# A minibinder against a Chloroflexota aspartic protease family protein

The target is a retroviral-like aspartic protease family protein from Chloroflexota, or possibly one domain of it.

Target sequence: MTISFEYDSGYPGPAFPVMEISLSNHKGEHLTAVTAYIDTGSDASTIPLAILGQIAARHLDHRWARAIEGTRYAVNTYLVTIHIGSEQLNGIQVIANEHTDEVIIGRDVLNQLHLTLDGLGLTTTISQLDS

Starting design: GVELENFIGFEVKVNGKTVYLYAELEGPDEITDVGFESVEDVEESELPADITVTVIDNPERKALYEKIAKKFKEKYGINITIKWVDN

In silico complex, binder last:
């Protein structure tokens, strides 16, 4: 079974691949649906602090992140559960985004999916796993 | 894109200068090294013998943070006191 989403053609620049997901705290409580922007260039996912507060996500650590141009900055990380179709990814350590409203999904999540980005069709497709 | 580095950090003031104490992680519960970093040219000899750091409380992480304090004691002779605040 597959789930498909159209790219966000309203995003500045070329259309951006997205998926619809739900976020909850690490116990599966306070489920909230969001549009997530797919970024294979990020090794960790980033969630707006307001959403982390809304789902009562548990703070984990104060860590360092590095932007692509090499700038290092301090970040706070939180534990969430990410729900994609019938799949549930527990215990994901995400970076709190204190500045923007975008949910960014990186390789911490993407590497757990059978994902197709169809640039000609502007479509994201996710195959559901039965395990 | 963003890279999440495998370091836990603490910001402290030493004689008015900002110093970052850090612990290098390997996996979820292992500390491989500790250190400090400052853009304001703080020398190791300037670090006080006793440093208090504030950490947001997570009961499941307390043992890890106590390992960090132990590593600082072993490597630098510094006594780290952890002040836990509500999560």
């Amino acid at each position: 079974m597959t789930i498909s989403f159209e790219y966000d053609s309203g995003y500045p620049g070329p259309a951006f691949p997205v998926m619809e997901i739900s976020l909850s705290n690490h116990k599966g409580e306070h489920l909230t649906a969001v549009t997530a922007y797919i970024d294979t260039g990020s090794d960790a996912s980033t969630i707006p602090l307001a959403i982390l507060g809304q789902i009562a996500a548990r703070h984990l650590d104060h860590r360092w992140a590095r932007a692509i141009e090499g700038t290092r900055y301090a970040v706070n990380t939180y534990l969430v559960t990410i729900h994609i179709g019938s799949e549930q990814l527990n215990g994901i350590q995400v970076i709190a985004n204190e500045h923007t409203d975008e949910v960014i999904i990186g390789r911490d999540v993407l590497n757990q999916l059978h994902l197709t980005l169809d640039g000609l069709g502007l479509t994201t497709t996710i195959s559901q796993l039965d395990s | 894109g963003v890279e999440l580095e495998n370091f836990i950090g603490f910001e402290v003031k030493v004689n008015g200068k900002t110093v970052y104490l850090y612990a290098e992680l390997e996996g979820p519960d292992e500390i491989t090294d500790v250190g400090f970093e400052s853009v304001e040219d703080v020398e190791e000899s300037e670090l006080p013998a006793d440093i208090t750091v504030t950490v947001i409380d997570n009961p499941e992480r307390k043992a890890l943070y106590e390992k960090i304090a132990k590593k600082f004691k072993e490597k630098y002779g510094i006594n780290i006191t952890i002040k836990w605040v509500d999560n």

The 87-residue binder lays its N-terminal segment along the target strand carrying His62, Trp64 and Arg66, pairing with it through backbone hydrogen bonds. The binder's first residues also reach the target loop around Asp43, while its helix and nearby loops meet target Arg58 through Asp61.

All structures and outcomes here are computed, with no experimental check. Each variant mutates the template, the best binder design so far, and is compared with it.

## The N-terminal strands

The first variant combines Leu4Lys and Phe7Ile. Leu4 nestles among target Ala44, Arg63, Thr77 and Ile95, while Phe7 only grazes target His62 through Trp64. Predicted binding deteriorates sharply, and no reliable pose emerges. A charge in a partly hydrophobic pocket beside an arginine is a plausible cause, though Ile7 may contribute.

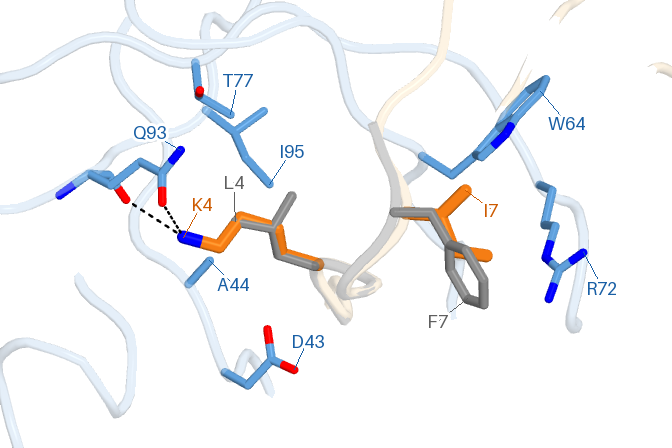
Leu4Lys and Phe7Ile near target Ala44, Trp64 and Ile95, with old side chains gray, new ones orange and target residues blue. Throughout, dashed lines are the polar contacts of just the one model drawn; the text counts only contacts that most of the models share.

Leu4Gly removes the same pocket side chain, and Glu37Asp shortens a residue that just reaches target Arg72. When both enter the template, predicted binding declines steeply, again without a dependable pose. Glycine would leave the pocket empty and loosen the strand, although its effect is not isolated.

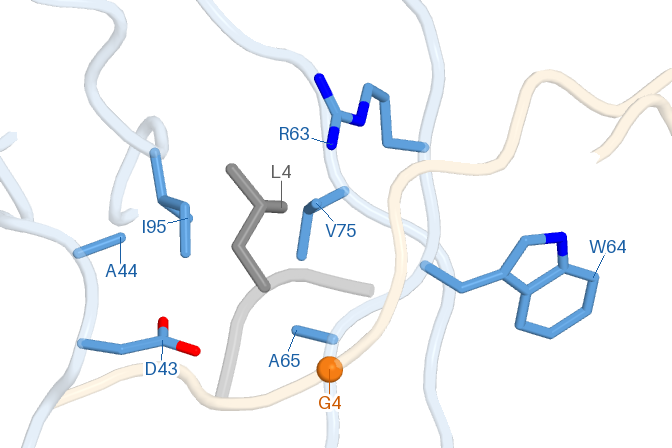
Leu4Gly, laid onto the template's pose, near target Ala44, Arg63 and Ile95.

Glu5 lies against target Trp64 and forms salt bridges with target Arg66 and Arg72. With Glu5Leu, computed binding stays about where it was. Leucine keeps the backbone bonds and touches target Trp64, Ala65 and both arginines, so nonpolar contact may offset the lost charge pairing. The template keeps Glu5.

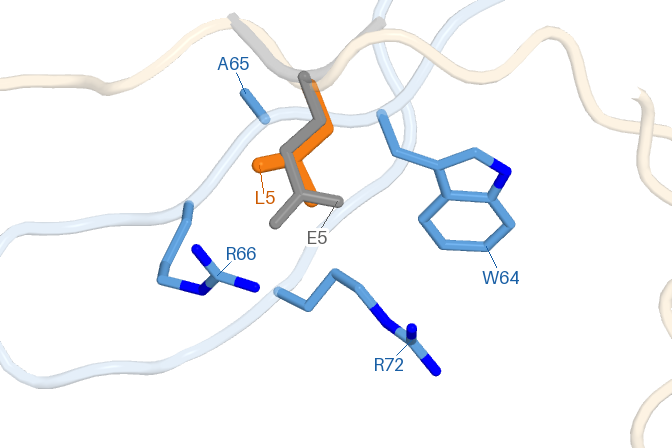
Glu5Leu near target Trp64, Arg66 and Arg72.

Gly9 hydrogen-bonds to target His62 through its backbone. The Gly9Leu variant is predicted to bind far better. Leucine retains the strand pairing and adds contact with target His62, Arg63, Trp64 and Ala74, apparently covering a surface that glycine leaves bare. This variant becomes the template.

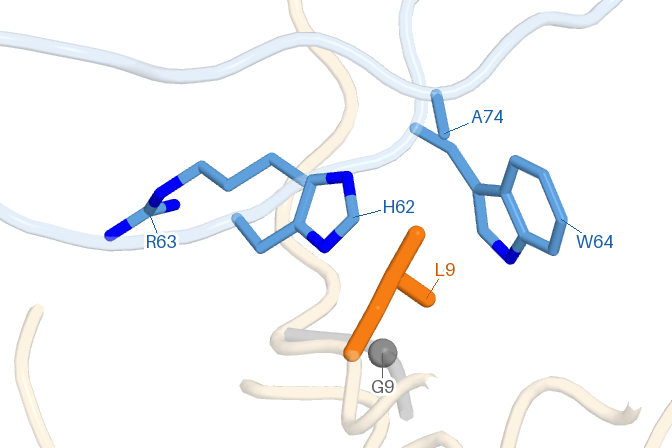
Gly9Leu near target His62, Arg63, Trp64 and Ala74.

## Between target Asp43 and Arg66

Glu3Tyr and Glu5Trp put aromatic rings in place of two acids: Glu3 sits near the like charge of target Asp43, and Glu5 pairs with the target arginines. Predicted binding deteriorates. Tyr3 reaches target Ala67 and Ile68, and Trp5 lies against target Trp64, Arg66 and Arg72, but more contact brings no benefit. The rings may be too bulky for this stretch.

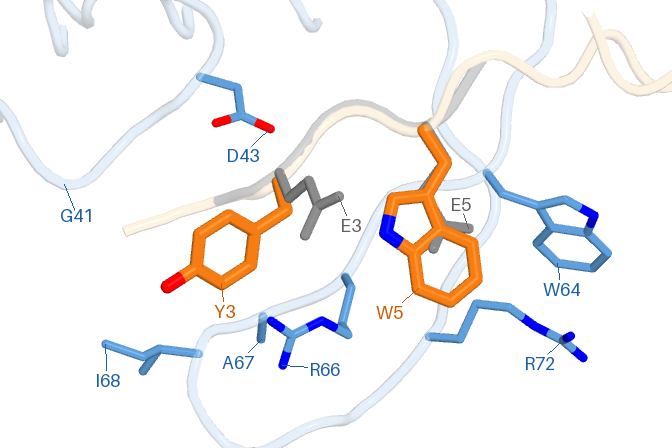
Glu3Tyr and Glu5Trp near target Asp43, Trp64, Arg66 and Ile68.

Glu3Asp shortens the acid beside target Asp43, at a position whose backbone pairs with target Arg66. Modelled binding holds roughly steady. Aspartate adds a hydrogen bond to the backbone of target Asp43 but remains close to its charge, leaving the chemistry much as before.

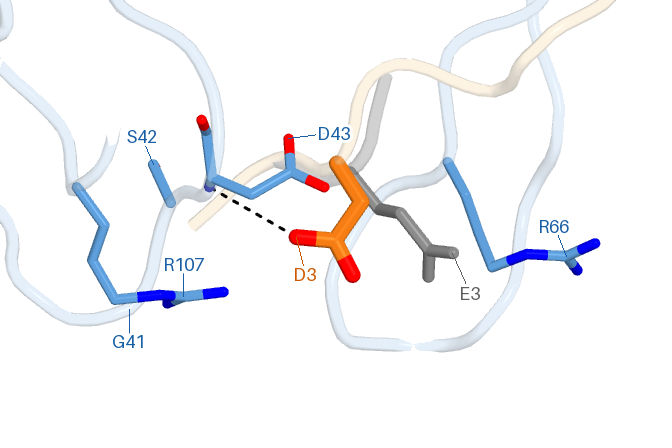
Glu3Asp near target Ser42, Asp43 and Arg66.

Leu4Val and Glu5Ser shrink both the pocket leucine and its salt-bridging neighbour. Here computed binding gets much worse. Val4 still touches target Arg63 and Ile95 but loses Ala44 and Thr77, while Ser5 bonds to the backbone of target Trp64 and gives up the arginines. An underfilled pocket fits the earlier changes at position 4, though serine may share the cost.

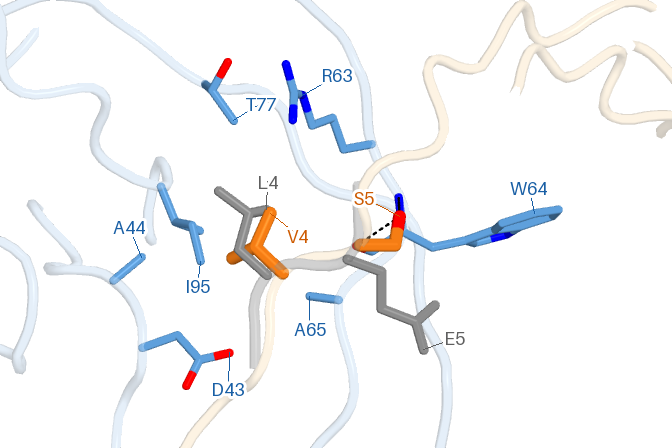
Leu4Val and Glu5Ser near target Ala44, Trp64, Thr77 and Ile95.

Glu5Gln keeps the shape of Glu5 but removes the charge that pairs with target Arg66 and Arg72. The variant is predicted to bind much like the template. Glutamine preserves the backbone pairing and side-chain contact with target Trp64, suggesting that these salt bridges are dispensable.

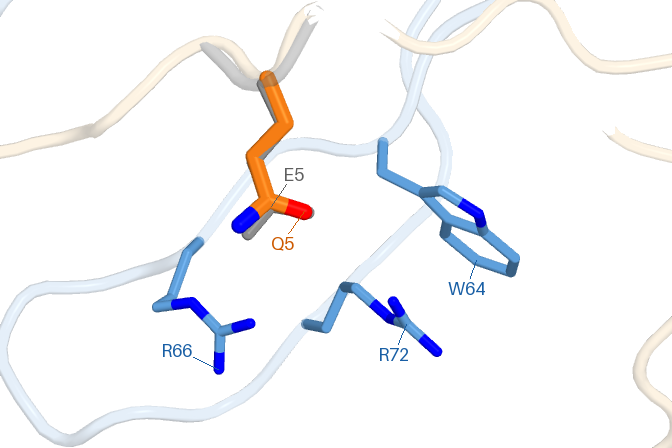
Glu5Gln near target Trp64, Arg66 and Arg72.

Glu5Leu now returns alongside Ile8Leu, which reshapes a side chain resting on target Asp61. Predicted binding improves, and both mutations join the template. Leu5 spreads over target Trp64, Ala65, Arg66 and Arg72, while Leu8 reaches target Arg63 as well as Asp61. Since Glu5Leu alone made little difference in the starting design, a closer fit at position 8 is plausible, but Ile8Leu is never tested alone.

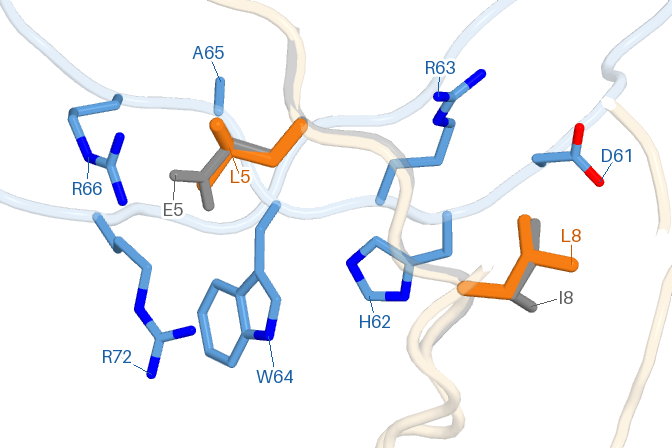
Glu5Leu and Ile8Leu near target Asp61, Arg63, Trp64 and Arg66.

## The Trp64 face and the margins

Phe7Tyr adds a hydroxyl to a ring that now rests against target Trp64, and Asn87His replaces a residue bonded to the backbone of target His59. With both introduced, predicted binding declines. Tyr7 still meets target Trp64, and His87 touches target Arg58 and His59 without that bond. Binder Asn58 also loses its bonds to the target backbone, so a disturbed polar edge may be responsible.

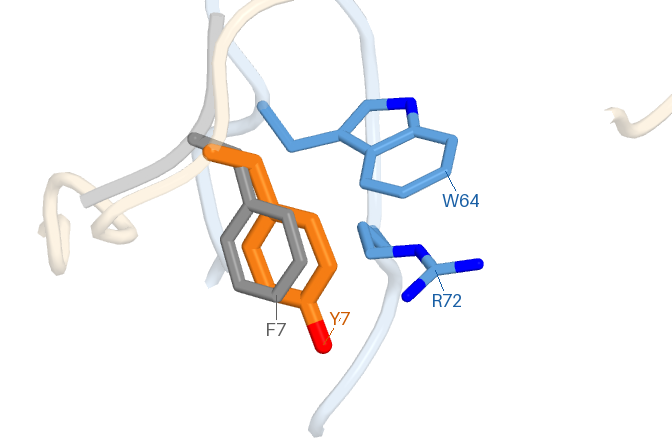
Phe7Tyr near target Trp64 and Arg72.

Gly1Asp alters a terminus that only brushes the target loop around Gly41, and Val14Ile alters a residue with no lasting target contact. Computed binding stays about the same. Asp1 touches target Gly41 and Ile68 and makes a backbone hydrogen bond to target Asp39, whose like charge may cancel any gain. Ile14 remains off the interface.

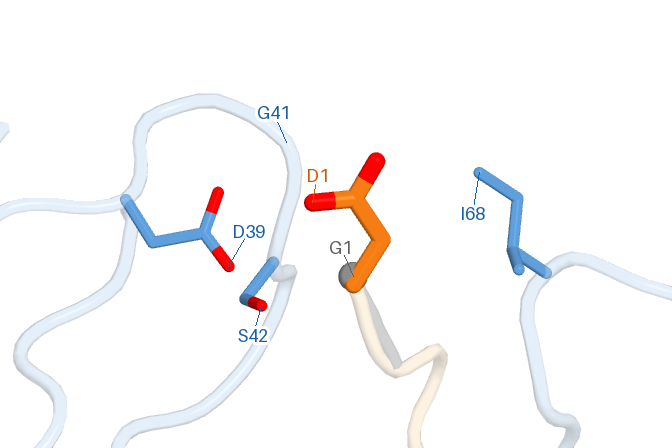
Gly1Asp near target Asp39, Gly41 and Ile68.

Leu9Asp puts a charge on the leucine's site against target Trp64 and Ala74, while Glu37Leu removes a salt bridge to target Arg72. The variant is predicted to bind far worse and has no reliable pose. Aspartate would be costly to strip of water on a surface that suits leucine, although the lost salt bridge may also matter.

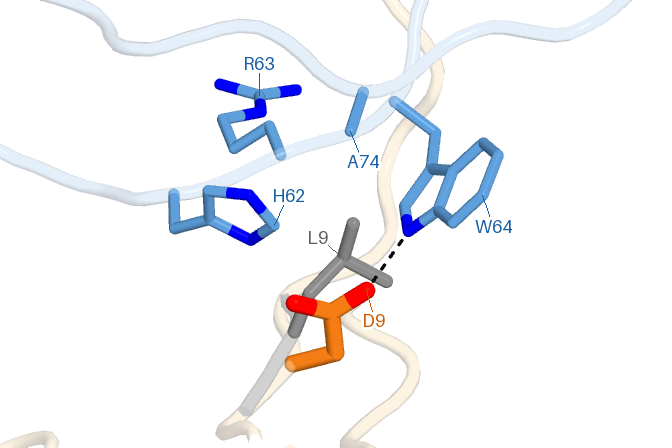
Leu9Asp near target His62, Trp64 and Ala74.

Gly1Thr revisits the loosely held terminus, and Tyr65Asn changes a helix residue hydrogen-bonded to target Asp61. Predicted binding persists essentially unchanged. Thr1 touches target Gly41, while Asn65 makes no stable contact. Both positions appear peripheral, unless their effects cancel.

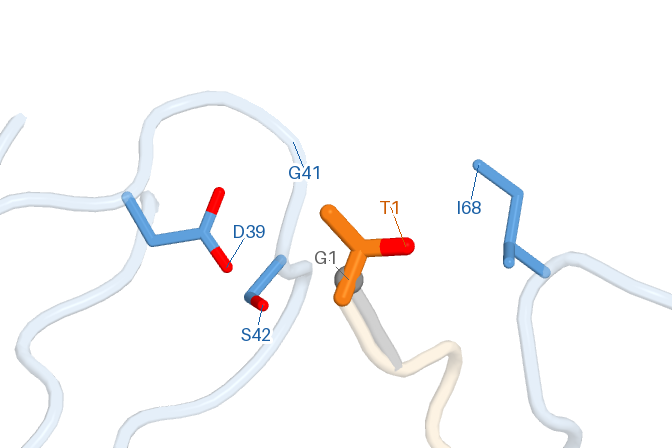
Gly1Thr near target Asp39, Gly41 and Ile68.

Phe7Lys exchanges the ring against target Trp64 for a flexible, positive side chain. Modelled binding declines. Lysine touches target Trp64 and bonds to its backbone, but brings its charge close to target Arg72. Repulsion and the loss of aromatic contact are both likely costs.

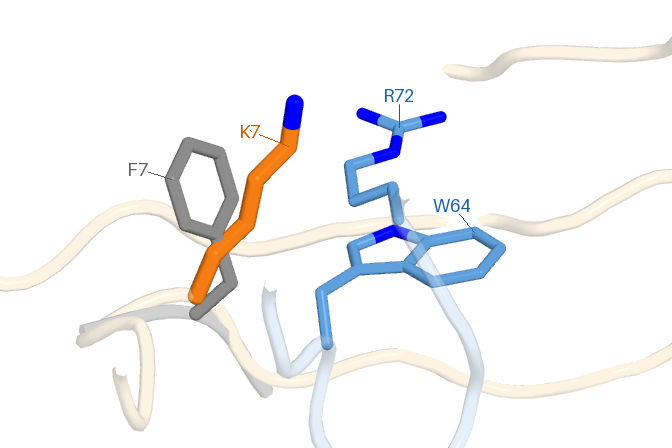
Phe7Lys near target Trp64 and Arg72.

Lys70Glu reverses a charge on the binder's helix, at a position with no sustained target contact. Computed binding stays about where it was. Glutamate is equally uninvolved, presumably too distant for its charge to matter.

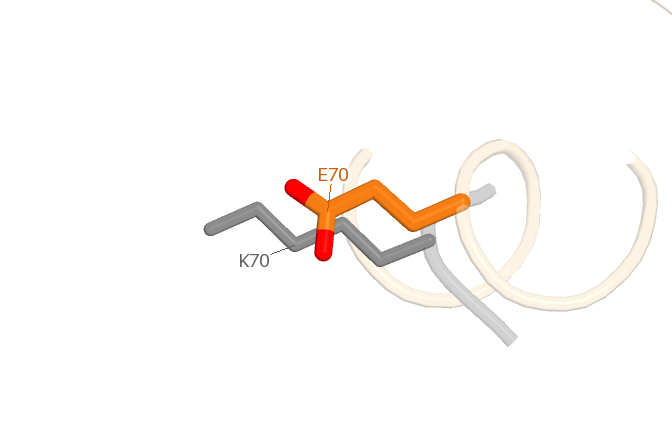
Lys70Glu, with no target residue close enough to be drawn.

Asn58Gln lengthens a binder residue bonded to target Arg58 and the backbone of target His59 and Leu60. It comes with Glu60Gln, at a position that only skims target Arg58. The variant is predicted to bind worse. Gln58 keeps only the bond to target Leu60, and Gln60 makes no lasting contact. The shorter amide may suit this backbone better, though the lost negative charge could also count.

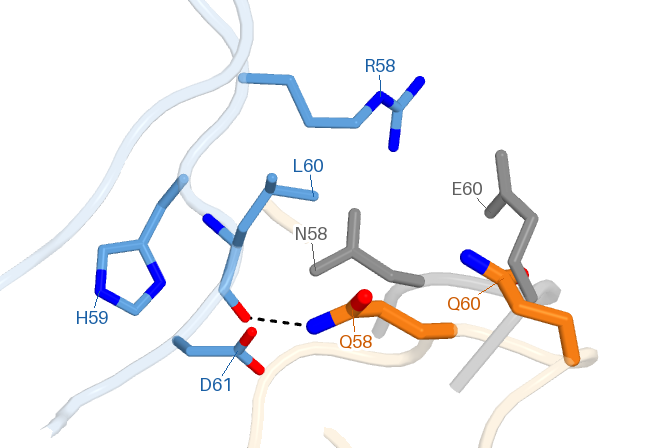
Asn58Gln and Glu60Gln near target Arg58, His59 and Leu60.

## Around target His59 and Arg66

Leu5Glu restores the acid where leucine lies across target Trp64, Ala65, Arg66 and Arg72, and Ile56Ala trims a side chain touching target His59. Predicted binding improves, and both mutations are carried forward. Glu5 regains its salt bridges, and Ala56 still touches target His59. Because glutamate and leucine performed alike in the starting design, the contacts do not clearly explain the gain, and neither mutation can take sole credit.

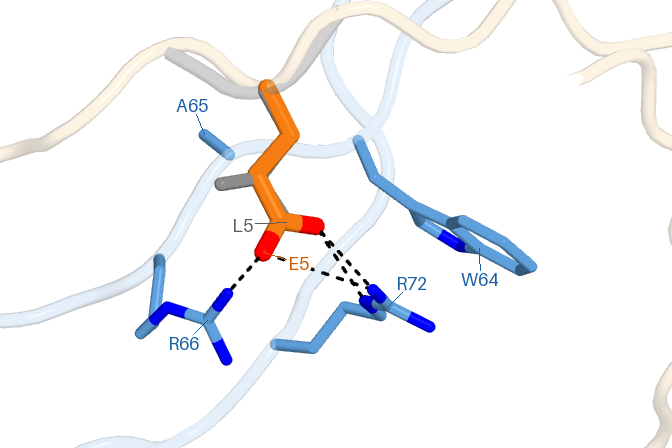
Leu5Glu near target Trp64, Arg66 and Arg72.

Glu3Arg reverses the charge beside target Asp43, and Tyr22Phe removes a hydroxyl from a residue at the fringe of target Trp64. Modelled binding holds about steady, so the template stands. Arg3 forms a salt bridge with target Asp43 and keeps the backbone pairing, while Phe22 stays marginal. Charge at position 3 seems to matter little.

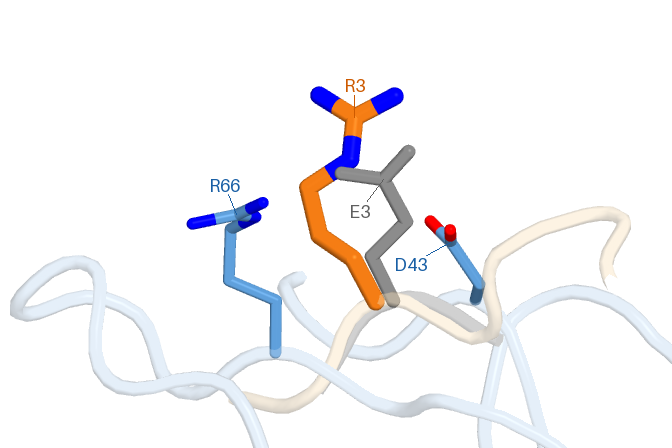
Glu3Arg near target Asp43 and Arg66.

Glu3Asn neutralizes that same acid, and Phe7Arg replaces the ring against target Trp64. Computed binding gets much worse. Asn3 keeps its pairing with target Arg66, but Arg7, though touching target Trp64, brings its charge near target Arg72. Binder Glu5 loses its salt bridge to that arginine, and Leu9 loses target Ala74. The resemblance to Phe7Lys suggests repulsion at position 7, without excluding a cost from Asn3.

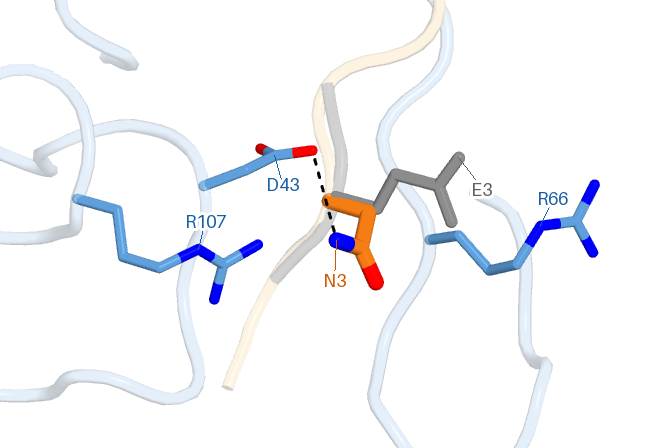
Glu3Asn near target Asp43 and Arg66.

## What the target asks of a binder

The best design carries Ile8Leu, Gly9Leu and Ile56Ala, with glutamate back at position 5. It has a confidently modelled interface and is predicted to bind far better than the starting design.

Final design: GVELENFLLFEVKVNGKTVYLYAELEGPDEITDVGFESVEDVEESELPADITVTVADNPERKALYEKIAKKFKEKYGINITIKWVDN

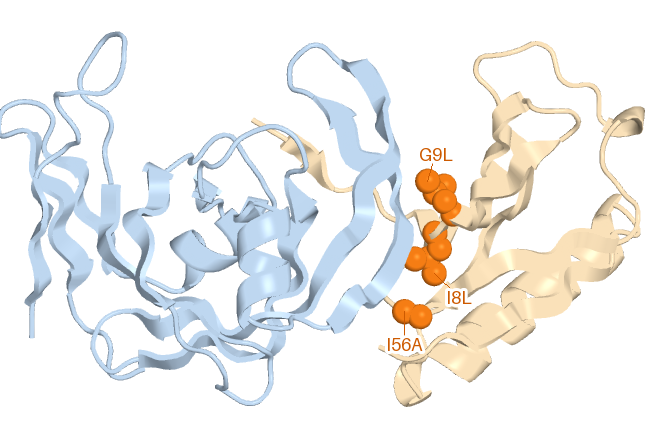
The final complex, with the target pale blue, the binder pale orange and side chains that differ from the start as orange spheres.

The predictions favor backbone pairing along target His62, Trp64 and Arg66, supported by well-fitted hydrophobic side chains. Binder Leu9, covering target Trp64 and Ala74, has the clearest support. They also favor keeping Leu4 in the pocket by target Ala44, Thr77 and Ile95, and Phe7 against target Trp64. Leu8, Ala56 and the short amide of Asn58 suit the stretch from target Arg58 to Arg63, though that evidence comes from paired mutations.

There is more latitude at binder position 3, which accepts either charge, and position 5, which accepts glutamate, glutamine or leucine. Positions 1, 14, 22, 65 and 70 tolerate the changes tried. The predictions argue against positive charge at position 7, near target Arg72. Less directly, they disfavor a small or charged residue at position 4, an acid at position 9, and large rings at positions 3 and 5 together.